A nanobody against a DUF4241 protein

How does a small protein grip a surface that is part oily and part acidic? That is the problem posed by this site on a DUF4241 domain-containing protein from Massilimicrobiota. Its strands display methionine and phenylalanine, which favor burial, near aspartates that need water or a polar partner.

The target sequence, possibly one domain of the protein: MNNIEKITKRDNVEYIGDIELDKECTVSDPCYNMETWCMCKLKDMLPGNYHCFIKKNNDGLVSTLYIYHEKYIREPKTMIDFVSVDSGQAGFYDSDYFIKTRGKDDEEWKWYKEICSLTYHSDSSELTGGTKDKKCCVSSSGDGDGSYPLFIHKNTKGQIVSACIQYL

The starting nanobody: QVQLQESGGGLVQAGGSLRLSCAASGTDLSININGWYRQAPGKEREFVATIINDDNIYYADSVKGRFTISRDNAKNTVYLQMNSLKPEDTAVYYCAVLEKRGGISRYWGQGTQVTVSS

Predicted complex (target, then binder):
Amino acid sequence: MNNIEKITKRDNVEYIGDIELDKECTVSDPCYNMETWCMCKLKDMLPGNYHCFIKKNNDGLVSTLYIYHEKYIREPKTMIDFVSVDSGQAGFYDSDYFIKTRGKDDEEWKWYKEICSLTYHSDSSELTGGTKDKKCCVSSSGDGDGSYPLFIHKNTKGQIVSACIQYL
Amino acid sequence: QVQLQESGGGLVQAGGSLRLSCAASGTDLSININGWYRQAPGKEREFVATIINDDNIYYADSVKGRFTISRDNAKNTVYLQMNSLKPEDTAVYYCAVLEKRGGISRYWGQGTQVTVSS
């Protein structure tokens, strides 16, 4: 079994795509356009490809958003901070991508609207998650707005290889 | 106005104990997230411990088994019991209150100094 299959079966989660991260990952509600105290920065990421997953509870709400470096399966269990959410969604972003996307003046909220289409499918009224540009993954945030714990796991070199936002 | 007042810091020998208190006014701690953060000189503020609700208590790896967070709802006060203190625990400790639902407000105390001598 590959690592996507191992994680999916172990945790009963849904694979939603891959993102490519460098050393710094921003963890934020996509509605924030510049640095704010509501977001977190993960500064010591192991660069590479990350598999992204969501877990839903019995009511169909997203309870957790995960990322795992493709070579790792160790669950993120070290809490490091809270992420505060004001548009009912949050995600993991390559930091340079996030700054560039928000710093390029998102006219008529084009990027933001595309993100919202990944977290809510109006055809099915489904609260969910997805990936965009291979640089971000996002999900709805459980019951919506609030502050949610962020967990990580580091390899033996001290690099972050997995993380999650726990909504429920 | 939300106000948070930490107390209980001080100088202590390695291996010793301290109990920090954070008295809150202007908000009800029982309906919010309560936490402790710390900041050592020249370092970024880091998470130490939180109570999200009675069943969701988390600690930073560096303090697990040594520190205990608790709350007294009648006194509207959150505590941090710190045992087996180490010199690397030396920092200013900040009480934090975060809105659990419907908002993003985050409130901080002014901090209390903990110094652990070897």

Numbering runs sequentially along each chain rather than by an antibody scheme. All structures and binding effects here are computed, and only experiments could confirm them.

In the starting model, the binder's I33, F47, T50, I52, Y58 and L98 cover a target patch made of M79, I80, F82, S147, P149 and F151. The binder's CDR3 loop reaches toward the target's W37, D81 and D143. Each variant is built on the working design, the best so far, and compared with it. Replaced residues are always the binder's, and the partners they touch are the target's.

We begin with I33T+K100Y. I33, in CDR1, rests against the target's F82 and S147, while K100, in CDR3, grazes D145, G146 and S147. The pair is predicted to be very harmful, leaving no reliable binding arrangement. Threonine may be too polar beside F82, or tyrosine too bulky for the loop.

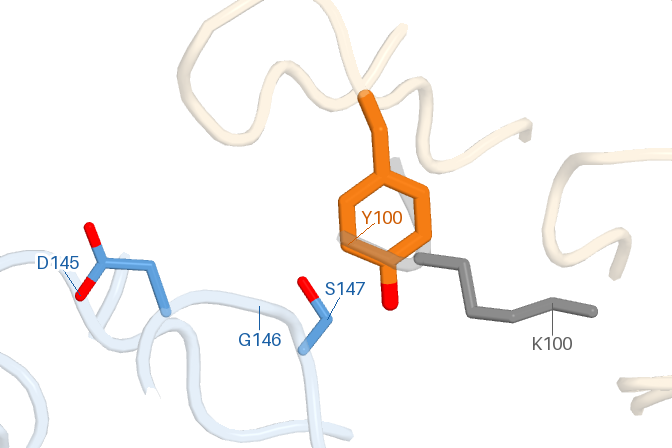
K100Y overlaid on the earlier pose near target D145, G146 and S147, with the old side chain gray, the new orange and target residues blue. Here and below, any dashes link polar atoms that lie close in one sampled model; the text follows the consensus of the predictions, so the two can differ.

In R101K+G102S, the arginine being replaced forms a salt bridge with the target's D143, and the glycine brushes D145. This is predicted to be harmful. Lysine keeps the charge but loses the bridge, only skimming D145, and serine lightly meets D86, G146 and S147. The binder's G103 gains a backbone hydrogen bond to S84 while its I104 loses contact there, suggesting an unfavorable shift of the loop.

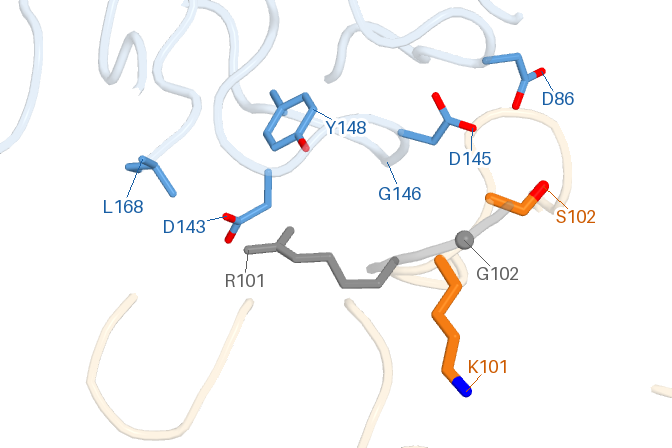
R101K+G102S near target D86, D143, D145 and G146.

Further along CDR3 comes I104G+S105A. I104 lies against the target's W37, S84 and D86, and S105 has no lasting partner. The change is predicted to be helpful. G104 hydrogen-bonds to S84 through its backbone, while A105 stays uninvolved. Removing a branched side chain probably lets the main chain approach this polar stretch, though alanine may contribute. This becomes the working design, even though its R101 no longer bridges to D143.

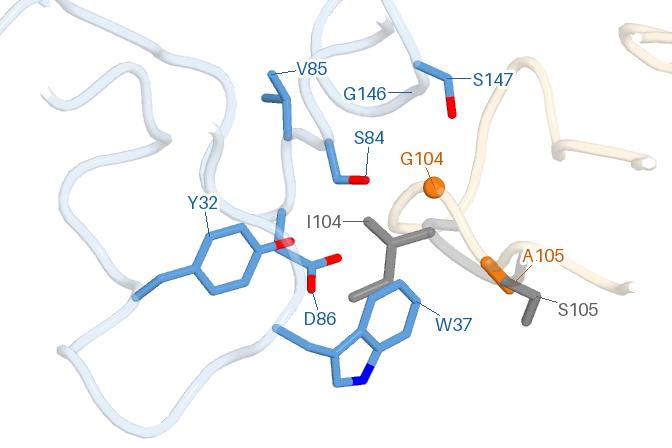
I104G+S105A near target W37, S84, V85 and D86.

Next is L98T+K100Y. L98, in CDR3, sits against the target's F82 and S147, and K100 now shares a backbone hydrogen bond with S147. A strongly harmful effect is predicted, with no dependable pose. Tyrosine at 100 is again a suspect, but threonine also offers F82 less hydrocarbon than leucine does.

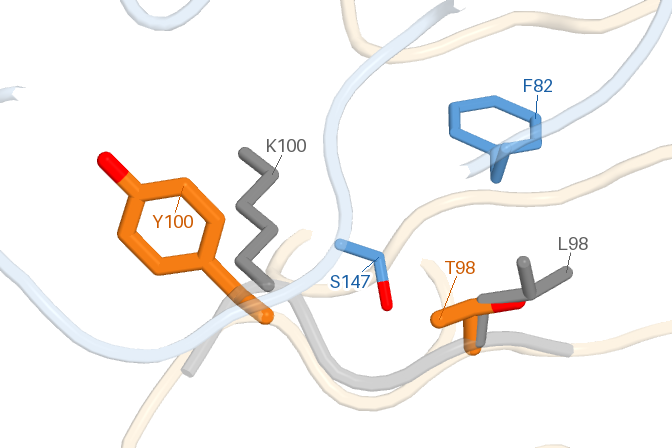
L98T+K100Y overlaid on the earlier pose beside target F82 and S147.

K100S+G102L replaces that same backbone partner of S147, along with a glycine that skims the target's D145 and G146. It is predicted to be harmful. S100 loses the hydrogen bond and only grazes D145 through S147, and L102 finds no regular partner. A backbone bond can evidently depend on side chains, presumably because they shape the loop.

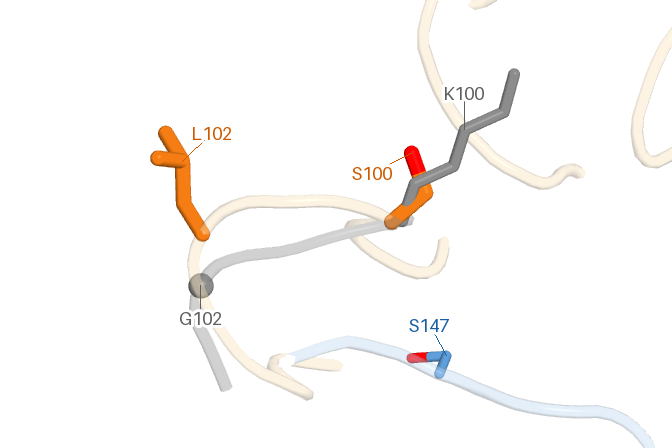
K100S+G102L beside target S147.

With I33P+L98M we change two residues that lean on the target's F82, the leucine also touching S147. The prediction is that this is harmful. Both new residues keep those contacts, and the binder's G104 gains a backbone hydrogen bond to S147, so the contacts do not explain the decline. Staying nonpolar may be what preserves the pose.

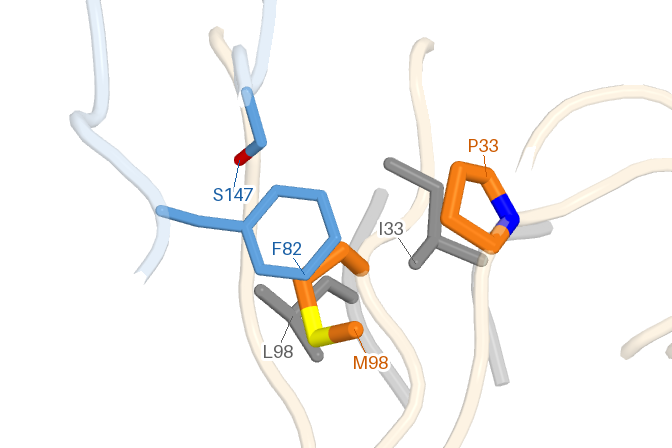
I33P+L98M beside target F82 and S147.

L98I+R106E pairs the leucine on F82 and S147 with a CDR3 arginine. R106 forms a salt bridge with the target's D81, hydrogen-bonds to the backbone of F82 and lies against that residue. The variant is predicted to be severely harmful, and no trustworthy complex emerges. Glutamate would face D81 with a like charge, a plausible cause, though isoleucine's different branching could matter too.

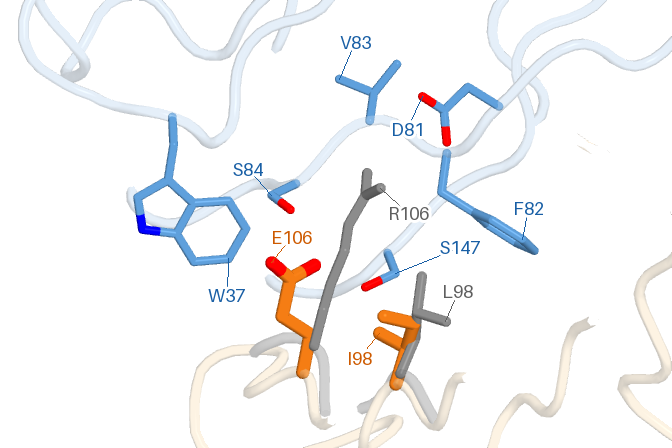
L98I+R106E overlaid on the earlier pose near target W37, D81, F82 and S147.

L98P+A105G again replaces the leucine beside F82 and S147, together with an alanine that holds nothing on the target. This is predicted to be very harmful, and the placement becomes uncertain. Proline restricts the backbone and glycine loosens it, so either might distort CDR3.

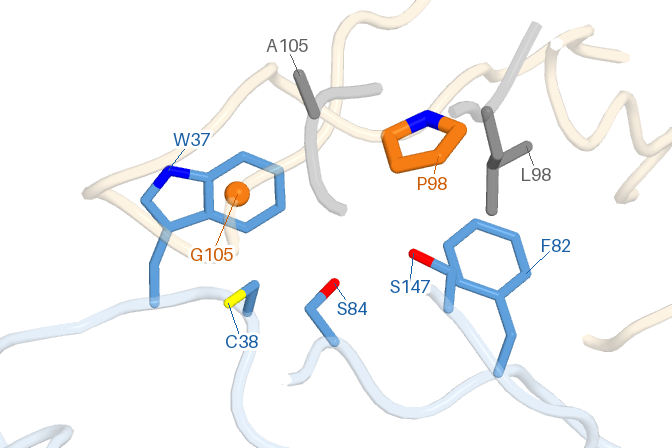
L98P+A105G near target W37, F82, S84 and S147.

Now consider R101K+G103P. Here R101 only brushes the target's D145 and G146, while G103 lightly touches those two, Y32 and S84 through D86. The predicted effect is strongly harmful. K101 has no lasting contact, and P103 grazes only the target's Y32, V85 and D86. The loop seems to withdraw from D145 and G146, perhaps because proline cannot adopt glycine's backbone angles.

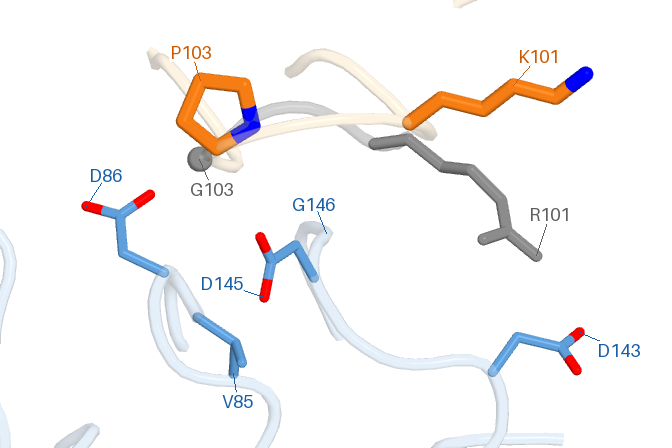
R101K+G103P near target V85, D86, D143, D145 and G146.

In L98Q+E99D, the leucine on F82 and S147 changes along with its neighbor, whose backbone hydrogen-bonds to S147. Together they are predicted to be highly harmful, with no convincing docking. Glutamine would put a polar amide against an aromatic ring, and the shorter aspartate may alter the loop.

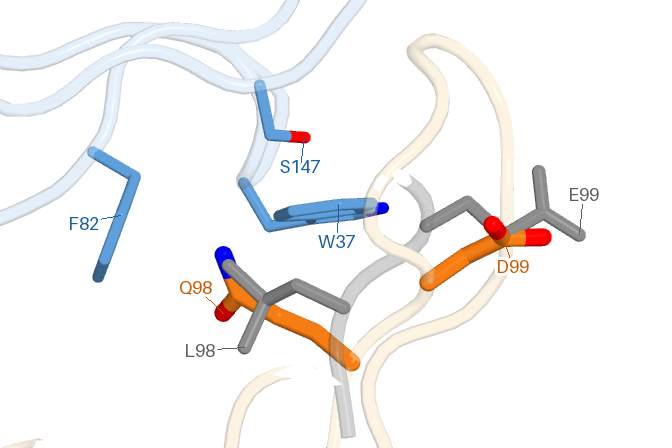
L98Q+E99D near target W37, F82 and S147.

R101G+R106H replaces both the arginine skimming the target's D145 and G146 and the one holding D81 and F82. This is predicted to be very harmful, and the model cannot place the binder reliably. Histidine is shorter and mostly neutral, so it probably cannot do arginine's job at D81. Losing both positive charges near an acidic surface may add to the cost.

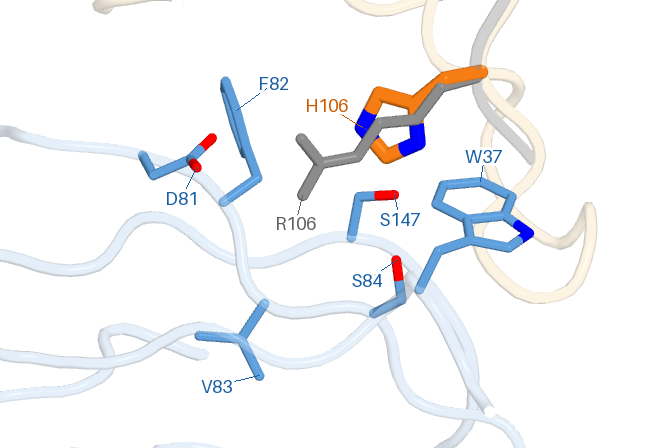
R106H overlaid on the earlier pose near target W37, D81 and F82.

T50F+G104E brings in CDR2, where T50 nestles against the target's M79 and F82. G104 supplies the backbone bond to S84. The combination is predicted to be severely harmful, leaving the pose unresolved. Phenylalanine may not fit the space threonine occupies, and glutamate would bring negative charge near the target's D86.

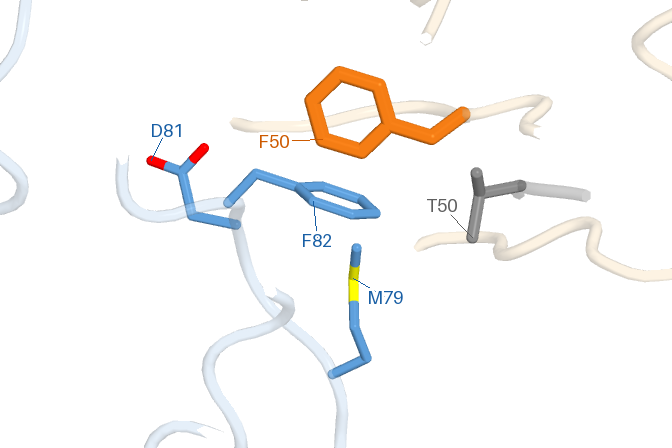
T50F near target M79, D81 and F82.

G102S+G104V gives side chains to the glycine grazing D145 and G146 and the glycine bonded to S84. Here the prediction is strongly harmful, with no settled complex. Lost backbone freedom is a reasonable explanation. Bulk at 104 is unlikely to be the whole story, since the starting design docks with isoleucine there.

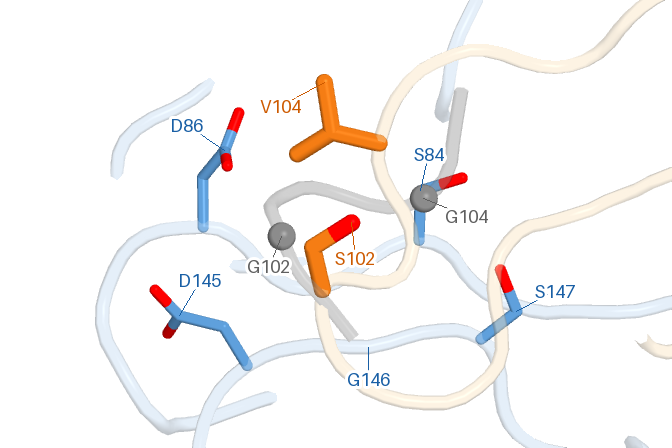
G102S+G104V overlaid on the earlier pose near target S84, D86, D145 and G146.

T50Y+G103H replaces the threonine against M79 and F82 and the glycine that brushes the target around D86 and D145. It is predicted to be very harmful, and no credible pose remains. That again fits limited room at 50, although histidine could also crowd the CDR3 turn.

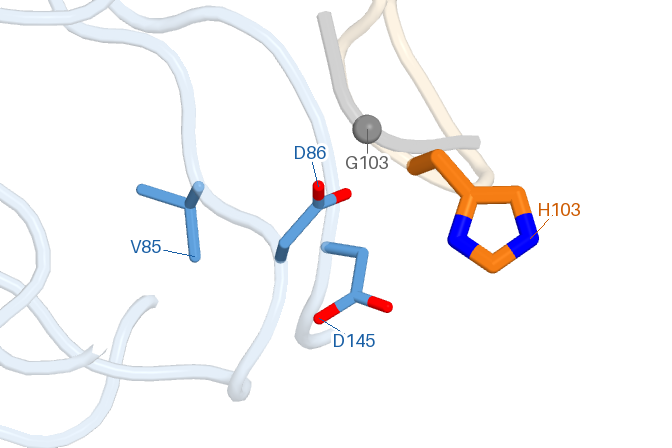
G103H near target V85, D86 and D145.

In I33V+R106E, both original residues touch the target's F82, and the arginine also pairs with D81. The result is predicted to be highly harmful, without a dependable binding mode. Valine is a modest trim, so charge reversal is the likelier cause, as it may be in L98I+R106E.

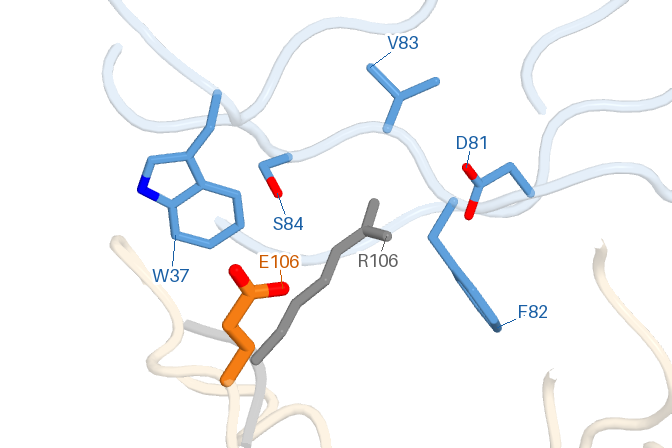
R106E overlaid on the earlier pose near target W37, D81 and F82.

K100D+R106S alters the lysine whose backbone meets S147 and the arginine at D81 and F82. This is predicted to be severely harmful, with the binder's position left in doubt. Serine cannot form the salt bridge, and aspartate adds negative charge near the target's D145.

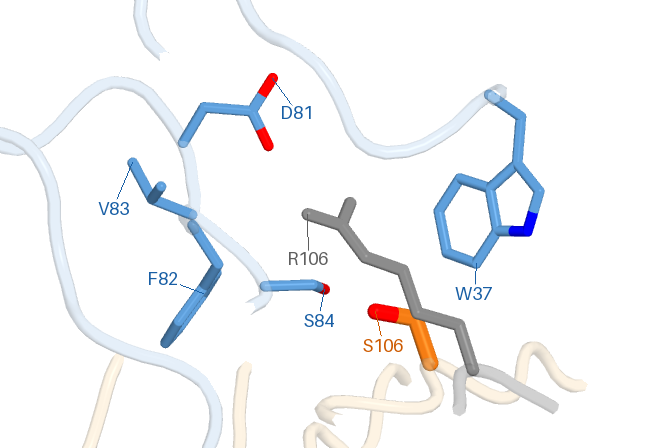
R106S near target W37, D81 and F82.

I52R+E99R changes a CDR2 isoleucine lying against the target's F82 and P149, and the glutamate whose backbone bonds to S147. The pair is predicted to be very harmful, and no clear docking results. Even on an acidic target, positive charge probably needs a specific partner, and at 52 it would land on a nonpolar patch.

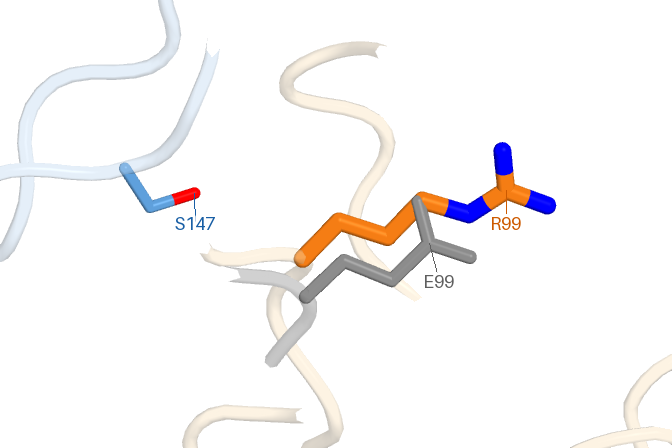
E99R beside target S147.

N32Y+N56D replaces asparagines in CDR1 and CDR2, neither in sustained contact with the target. It is predicted to be very helpful. The new residues also stay clear of the target, yet CDR3 gains backbone-to-backbone hydrogen bonds, from the binder's E99, G102 and G104 to the target's S147, D145 and V85 respectively. The replacements may favor a better-seated loop indirectly, but the contacts do not reveal how, or which one is responsible. Both are carried forward.

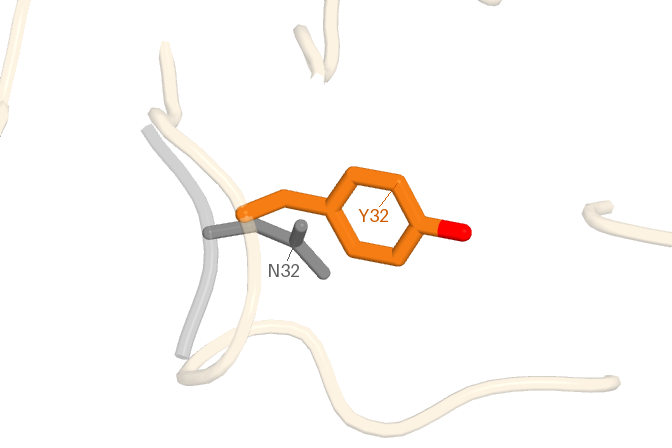
N32Y, with no target residue close enough to be drawn.

The best design overall is therefore N32Y+N56D+I104G+S105A, with a confidently modelled interface and predicted binding far better than at the start.

Its sequence: QVQLQESGGGLVQAGGSLRLSCAASGTDLSIYINGWYRQAPGKEREFVATIINDDDIYYADSVKGRFTISRDNAKNTVYLQMNSLKPEDTAVYYCAVLEKRGGGARYWGQGTQVTVSS

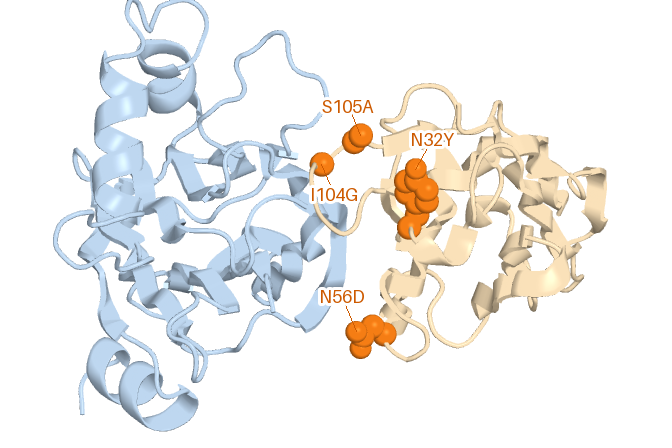
The final complex, with the target pale blue, the binder pale orange and side chains that differ from the start as orange spheres.

So what does this target want? Because replacements come in pairs, lessons about single positions remain inferences. The predictions favor a close nonpolar fit around the target's M79 and F82, with isoleucine at binder positions 33 and 52, leucine at 98 and a small threonine at 50. The binder's F47 and Y58 extend that cover, and its Y37, E44 and D61 make polar contacts with the target's D81, K43 and T78, though none of these is varied here.

They also favor arginine at binder position 106, facing the target's D81 and F82, since every variant that replaces it loses a reliable pose. The rest of CDR3 does best keeping E99, K100 and R101, which again bridges to the target's D143, with glycines at 102 through 104 that let the backbone meet the target directly. Tyrosine at 32 and aspartate at 56 are favored together, despite lying outside the interface. The predictions argue against aromatic bulk at 50 or 100, polar replacements beside F82, negative charge facing D81, and side chains that restrict the glycine turn.